How does a protein grip a surface where charged groups sit right beside greasy ones? It must find partners for the charges while covering the hydrocarbon, all on one backbone. That is the problem posed by a site of helices and loops on an XRE family transcriptional regulator from Micrococcus. All the structures and binding effects here are predicted by computation, and none has been measured.

The target: MDESEIKTALLAEIRAWMGRRQVNQSDMARHMGLTRSAVSRRMSGQQDFTFPELASIAGWLDITLAELFGPVVLQARRSPRTDMVGAGASGSLPRLDSNQQPFD

The starting binder, a nanobody numbered sequentially along its chain: QVQLQESGGGLVQPGGSLRLSCAASGSTSSSYKMGWYRQTPGNQRELVATIASNGEILYADSLKGRFTISRENAENTVYLQMNSLKPEDTAIYYCKYSIMYYGVVVESYWGQGTQVTVSS

The predicted pose of the binder on its target:
């Protein structure tokens, strides 16, 4: 996945968690100390979240960083290039563990 | 390890009220978030409310105005006051304790749950 695809997937994941928590962008703005329009620019991709802002979002949603980023990492590992190269560890590759190559 | 003890569930008529409590013990932290989630059969647990050690509160939007979360700092205990209960509020209510480090959830613990049944 390229950088643009990674950002799009991450924003989609944030939206999914916000739906599950039944919170909206006004709630996010209040939590982050930003205006609603500043949050809207970040959620539309016009402006990037900083990493501290992403960490703050995960804590606000009561999830770990692994829960926030994990789906994006798994999606990237399943790209045609990643899938073709990574097949050598197929029998030992954990489905949800992004740090596994237990060849050690 | 953190242990959670929920109490206060039961059977109540529509329009009634219940107050849930959850006490945390064990290896608690000064930086934490506690909250209530609920679950109906066949569905994922859904957020009801959280309260952080810094006092920040979050409610699921659909429950604002009817449910109030509060805490007792000295006792690591949170309360959920549920008013104007409806049959759709019937669920198992779980307490969650999240250990926070620099604003990040690093570990979470769940209670065993307490049944709330709203039925005429």
């Amino acid at each position: 996945m390229d950088e643009s695809e990674i950002k799009t997937a991450l924003l989609a994941e944030i939206r999914a968690w916000m739906g599950r928590r039944q919170v909206n962008q006004s709630d996010m703005a209040r939590h982050m100390g930003l205006t609603r329009s500043a949050v809207s620019r970040r959620m539309s991709g016009q402006q990037d979240f900083t990493f501290p802002e992403l960490a703050s979002i995960a804590g606000w949603l009561d999830i770990t960083l692994a829960e926030l980023f994990g789906p994006v990492v798994l999606q990237a590992r399943r790209s045609p290039r990643t899938d073709m190269v990574g097949a050598g560890a197929s029998g030992s590759l954990p489905r949800l563990d992004s740090n596994q190559q237990p060849f050690d | 390890q953190v242990q959670l003890q929920e109490s206060g569930g039961g059977l109540v008529q529509p329009g009634g009220s219940l107050r849930l409590s959850c006490a945390a013990s064990g290896s608690t932290s000064s930086s934490y978030k506690m909250g209530w989630y609920r679950q109906t059969p066949g569905n994922q647990r859904e957020l009801v409310a959280t309260i952080a050690s810094n006092g920040e509160i979050l409610y699921a939007d659909s429950l604002k105005g009817r449910f109030t979360i509060s805490r007792e700092n000295a006792e690591n205990t949170v309360y959920l006051q549920m008013n104007s209960l409806k049959p759709e509020d019937t669920a198992i209510y779980y307490c969650k304790y999240s250990i926070m480090y620099y604003g990040v959830v690093v570990e979470s613990y769940w209670g065993q749950g307490t049944q709330v049944t709203v039925s005429s």

At the outset, the target's Asp62 is ringed by the binder's Lys33, Tyr37, Lys96, Ser98 and Val105. Binder framework residues meet target Arg21 and Gln22, while CDR2 reaches His31 and Trp60. This design is the current lead until another beats it.

What does K96N+G103Y+V105E do to predicted affinity? It lowers it sharply, and no reliable pose emerges. These CDR3 mutations remove Lys96's salt bridge to target Asp62, enlarge a glycine near target Ala55, and put an acid where Val105 rested against Asp62. Repulsion between the acids is a plausible culprit.

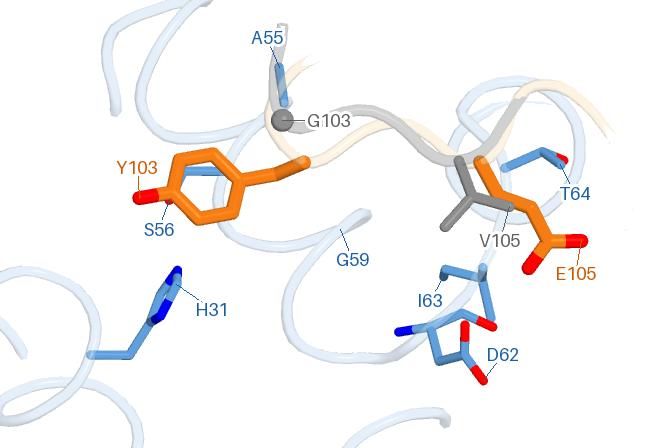
V105E and G103Y overlaid on the earlier pose near target Ala55, Asp62 and Thr64, with old side chains gray, new ones orange and target residues blue. Here and below, any dashes link polar atoms that lie close in one sampled model; the text follows the consensus of the predictions, so the two can differ.

How does L58Y+V104L affect modelled binding? It impairs it severely, leaving the pose uncertain. In CDR2, Leu58 lay against target Val23 and Trp60; in CDR3, Val104 touched target Leu65. Both replacements are larger, so crowding is possible at either place.

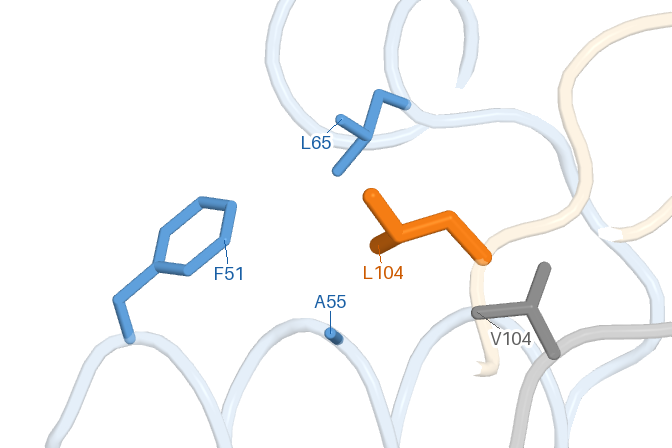
V104L beside target Phe51, Ala55 and Leu65.

Does E56N+S98D+V104L retain less predicted affinity than the current lead? Yes, far less, with no convincing complex. Glu56 in CDR2 hydrogen-bonded to target His31, and Ser98 in CDR3 to Asp62. Aspartate at 98 would set acid against acid, though the shortened residue 56 and the recurring Leu104 are also suspects.

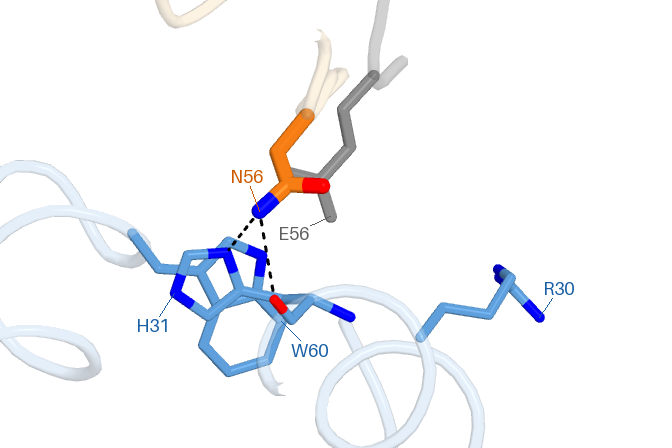
E56N near target Arg30, His31 and Trp60.

Gain, loss or no change from L58Y+Y59L+G103S? A large predicted loss, without a settled pose. The binder's Tyr59, in CDR2, and Gly103 only grazed the target. Tyrosine at 58 appears again, hinting that its ring fits poorly against target Val23 and Trp60.

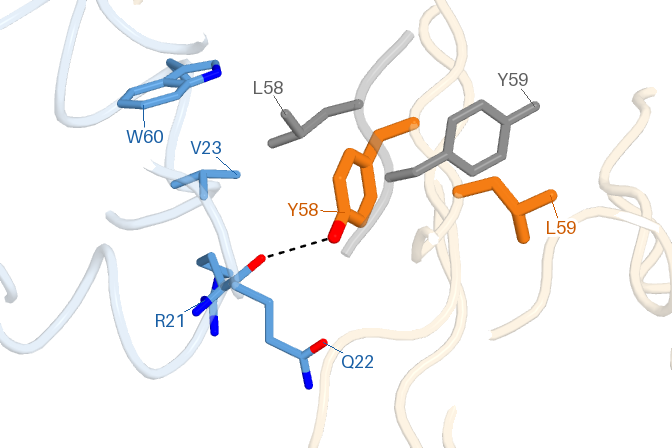
L58Y and Y59L near target Gln22, Val23 and Trp60.

What happens to computed affinity with L58M+Y59H+K96H? It stays about the same, so the current lead stands. Flexible Met58 keeps leucine's contacts and adds target Leu61, while His59 remains peripheral. His96 hydrogen-bonds to Asp62, giving up lysine's salt bridge but also its uneasy proximity to positively charged target Arg21. Binder Lys64 loses its salt bridge to target Asp27. Gains and losses may cancel.

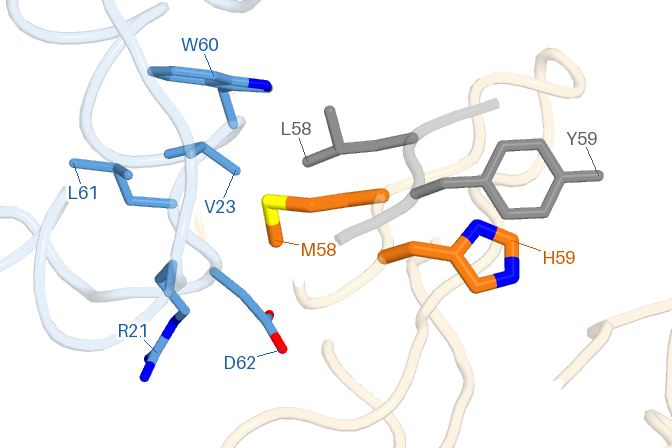
L58M and Y59H with target Val23, Trp60 and Leu61.

What does E56M+V105E do to predicted binding? It impairs it greatly, and the binder finds no dependable position. Methionine cannot reproduce Glu56's hydrogen bond to target His31, and Glu105 again brings negative charge toward Asp62. Either could be responsible.

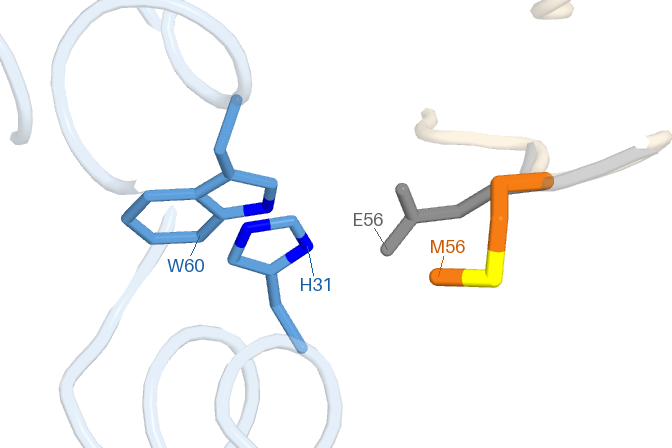
E56M overlaid on the earlier pose beside target His31 and Trp60.

Is A52S+E56D+V105I predicted to hold less tightly than the current lead? Yes, much less, and its pose is unresolved. Ala52 in CDR2 had no steady contact. Aspartate keeps Glu56's charge with less reach toward His31, while isoleucine adds bulk against target residues 62 to 64. Even conservative mutations can be costly together.

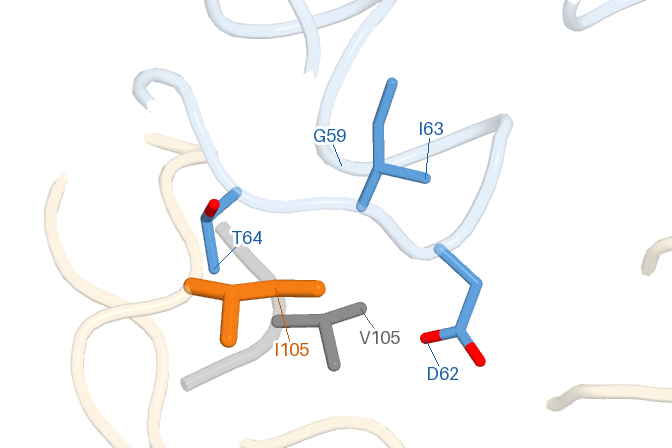
V105I against target Asp62, Ile63 and Thr64.

Gain, loss or no change from Y59H+S98R+V105L? A clear predicted loss. His59 merely brushes target Arg21. Arg98 makes a salt bridge to Asp62, but Leu105 trades contact with Thr64 for Gly59. Meanwhile the binder's Lys33, Leu58 and Ala60 lose packing against Asp62, Val23 and Gln22, respectively. The new ion pair apparently cannot pay for the disturbed fit.

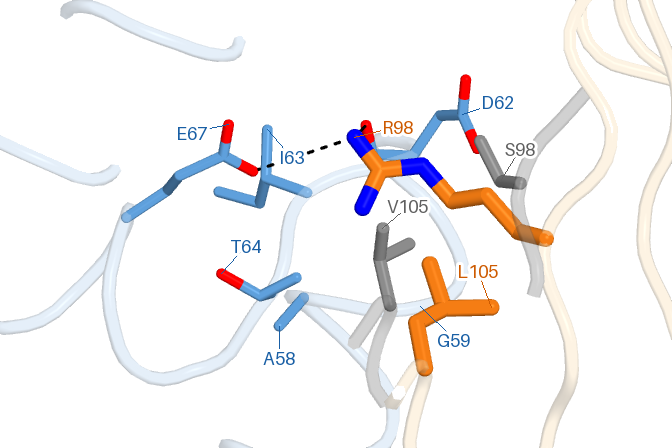
V105L and S98R around target Gly59, Asp62 and Thr64.

What does Y59N+V104P+V105Q do to predicted affinity? It raises it, making this design the current lead. The pose shifts. Pro104 covers target Ala55 as well as Leu65, and Gln105 keeps contact with Thr64 while forming a backbone-to-backbone hydrogen bond with Ile63. Asn59 stays marginal. Proline may stiffen CDR3 in a useful shape, though its contribution is not isolated.

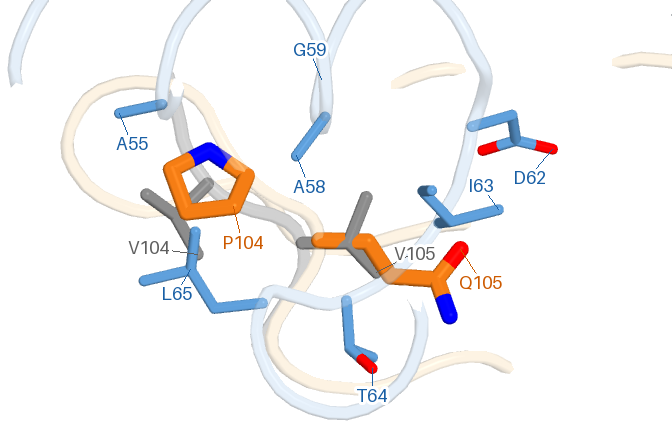
V105Q and V104P near target Ala55, Ile63 and Leu65, with the old binder overlaid on the new pose.

How does K33F+T50I+G103V change modelled binding? It impairs it badly, with no trustworthy pose. Lys33 in CDR1 donated hydrogen bonds to the backbone of target Gly59 and Trp60, which phenylalanine cannot do. The other mutations add hydrophobic bulk at light contacts, Thr50 of CDR2 by Asp62 and Gly103 by Ala55. Polar target atoms may be left without partners.

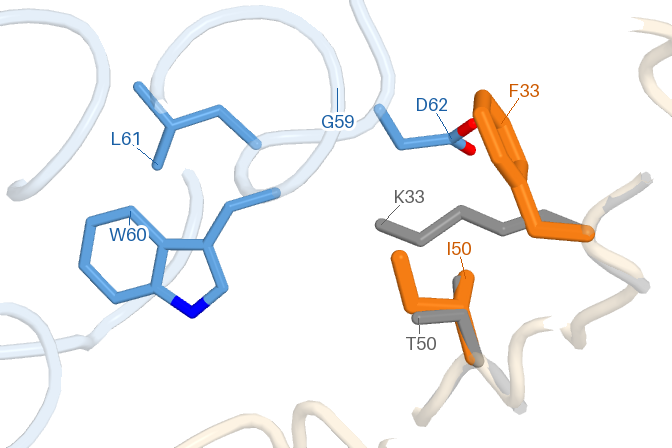
K33F and T50I overlaid on the earlier pose near target Gly59, Trp60 and Asp62.

Does L58S+P104T retain less computed affinity than the current lead? Yes, far less, and its placement is doubtful. Both mutations put hydroxyl groups on hydrophobic patches, where Leu58 met target Val23 and Trp60 and Pro104 met Ala55 and Leu65. Threonine also releases proline's constraint on the backbone.

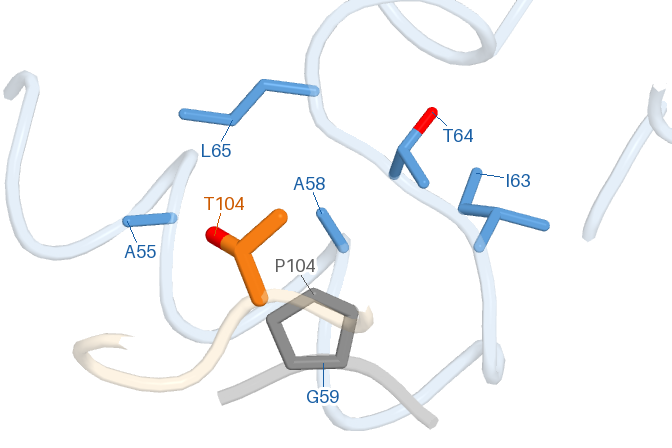
P104T beside target Ala55 and Leu65.

Gain, loss or no change from G103Y+Q105I+E107H? Essentially no predicted change, and the current lead stays. In a shifted pose, Tyr103 lies against target Ala55 and Ser56, and His107 in CDR3 skims target Asp104. Ile105 packs along residues 62 to 64 but lacks the backbone bond. Binder Lys33 gains a salt bridge to Asp62, while contacts with Arg21, Gln22 and Val23 are lost. So Tyr103 and Ile105 can be accommodated, at least in this setting.

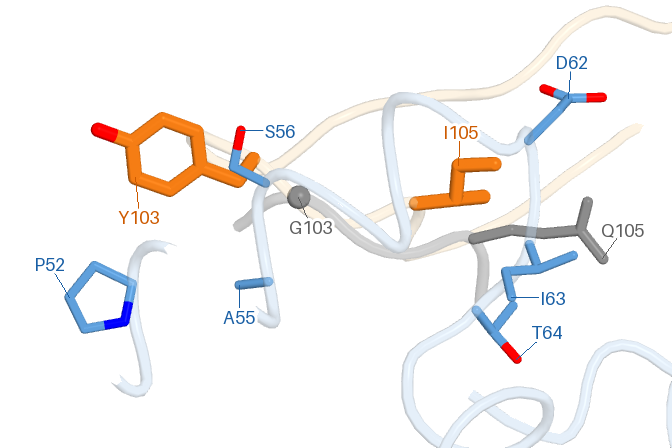
Q105I and G103Y near target Ala55, Ser56 and Ile63.

What does L58I+Q105V do to predicted affinity? It raises it, and this design becomes the current lead. The restored Val105 packs against target Asp62, Ile63 and Thr64 and keeps the backbone bond to Ile63, which therefore does not require glutamine. Ile58 touches Trp60 but leaves Val23, and some framework contacts with Arg21 and Gln22 disappear. Combining packing with backbone pairing at 105 may explain the gain.

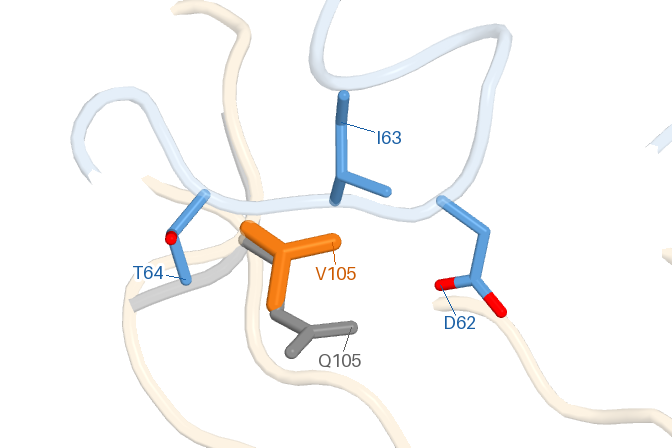
Q105V alongside target Asp62, Ile63 and Thr64.

What is the effect of E56Y+G103R on computed binding? It impairs it heavily, leaving no credible pose. A bulky ring replaces the carboxylate that bonded to target His31, and a long cation replaces the glycine near Ala55. Since tyrosine fitted at 103, size alone seems an unlikely explanation there.

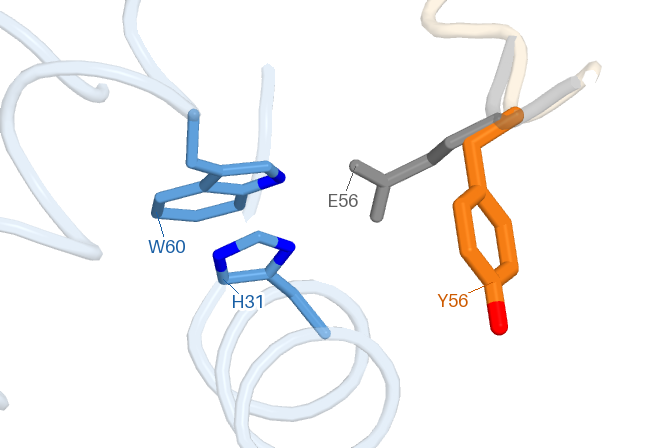
E56Y overlaid on the earlier pose near target His31 and Trp60.

Is K96Q+Y102R+P104E expected to bind more weakly than the current lead? Yes, much more weakly, with no well-defined complex. Glutamine cannot form Lys96's salt bridge to Asp62, although histidine was tolerated without it. Arg102 replaces a CDR3 tyrosine that grazed target Ala55, and Glu104 brings charge to the Ala55 and Leu65 patch, probably a poor match.

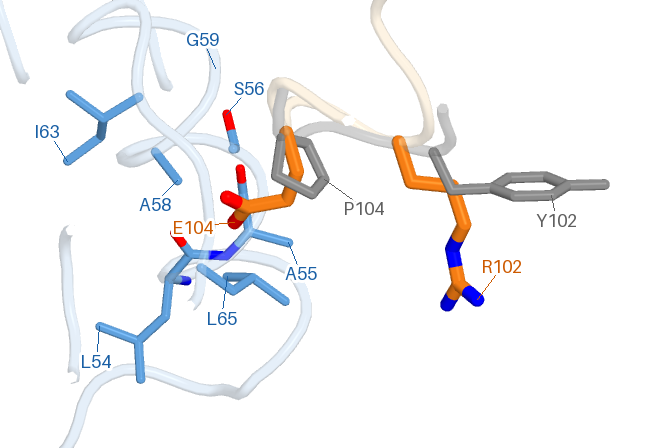
P104E and Y102R overlaid on the earlier pose near target Ala55, Ser56 and Leu65.

Gain, loss or no change from E56D+I58L+V105I? A large predicted loss. Asp56 still bonds to target His31 but no longer packs against it, and Leu58 regains Val23. Ile105 loses the backbone bond to Ile63, and Lys96 its bond to Asp62's backbone. Yet Lys33 gains a salt bridge and framework hydrogen bonds return, so the contacts do not fully explain so steep a fall.

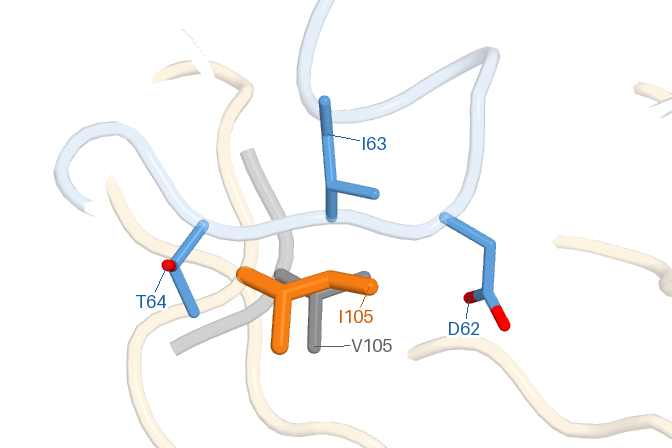
V105I next to target Asp62, Ile63 and Thr64.

What does T28I+I58V+Y101F do to predicted affinity? It raises it, and this design takes over as the current lead. Residues 28 in CDR1 and 101 in CDR3 make no steady contact before or after. Val58 only brushes target Val23 and Trp60, while binder Asp61 regains packing against Gln22. A smaller residue 58 may let the framework settle, but the contacts offer little explanation.

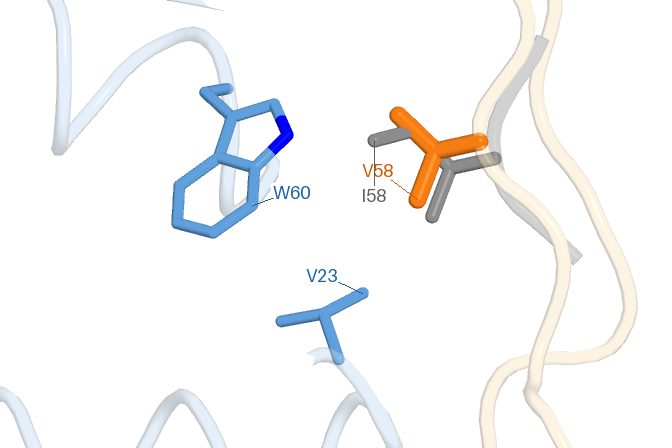
I58V near target Val23 and Trp60.

That design is the best overall. It carries T28I+L58V+Y59N+Y101F+V104P, has a confidently modelled interface, and is predicted to bind far better than the starting nanobody.

Its sequence: QVQLQESGGGLVQPGGSLRLSCAASGSISSSYKMGWYRQTPGNQRELVATIASNGEIVNADSLKGRFTISRENAENTVYLQMNSLKPEDTAIYYCKYSIMFYGPVVESYWGQGTQVTVSS

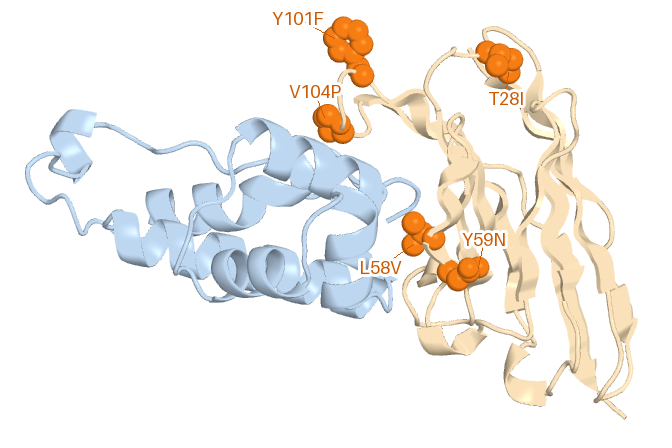
The final complex, with the target pale blue, the binder pale orange and side chains that differ from the start as orange spheres.

So what does this target want? The predictions favor polar and positive partners around its Asp62: the binder's Lys96, Ser98 and Tyr37, with Lys33 also bonding to the neighboring backbone. They favor compact hydrophobic residues in CDR3, with Pro104 over target Ala55 and Leu65, and Val105 pairing its backbone with Ile63. Binder position 58 suits a modest aliphatic side chain near Trp60. Glu56 is worth keeping against His31, since every design replacing it fares much worse in the models. The framework completes the interface, with Tyr37 and Leu47 on target Arg21 and residues 60 to 62 on Gln22.

The predictions argue against acids at binder positions 98 and 105, tyrosine or serine at 58, leucine or polar residues at 104, and phenylalanine at 33. These preferences are all inferred from mutations made in combination. Together they suggest satisfying Asp62 without crowding it, and judging any new salt bridge by what happens to the packing around it.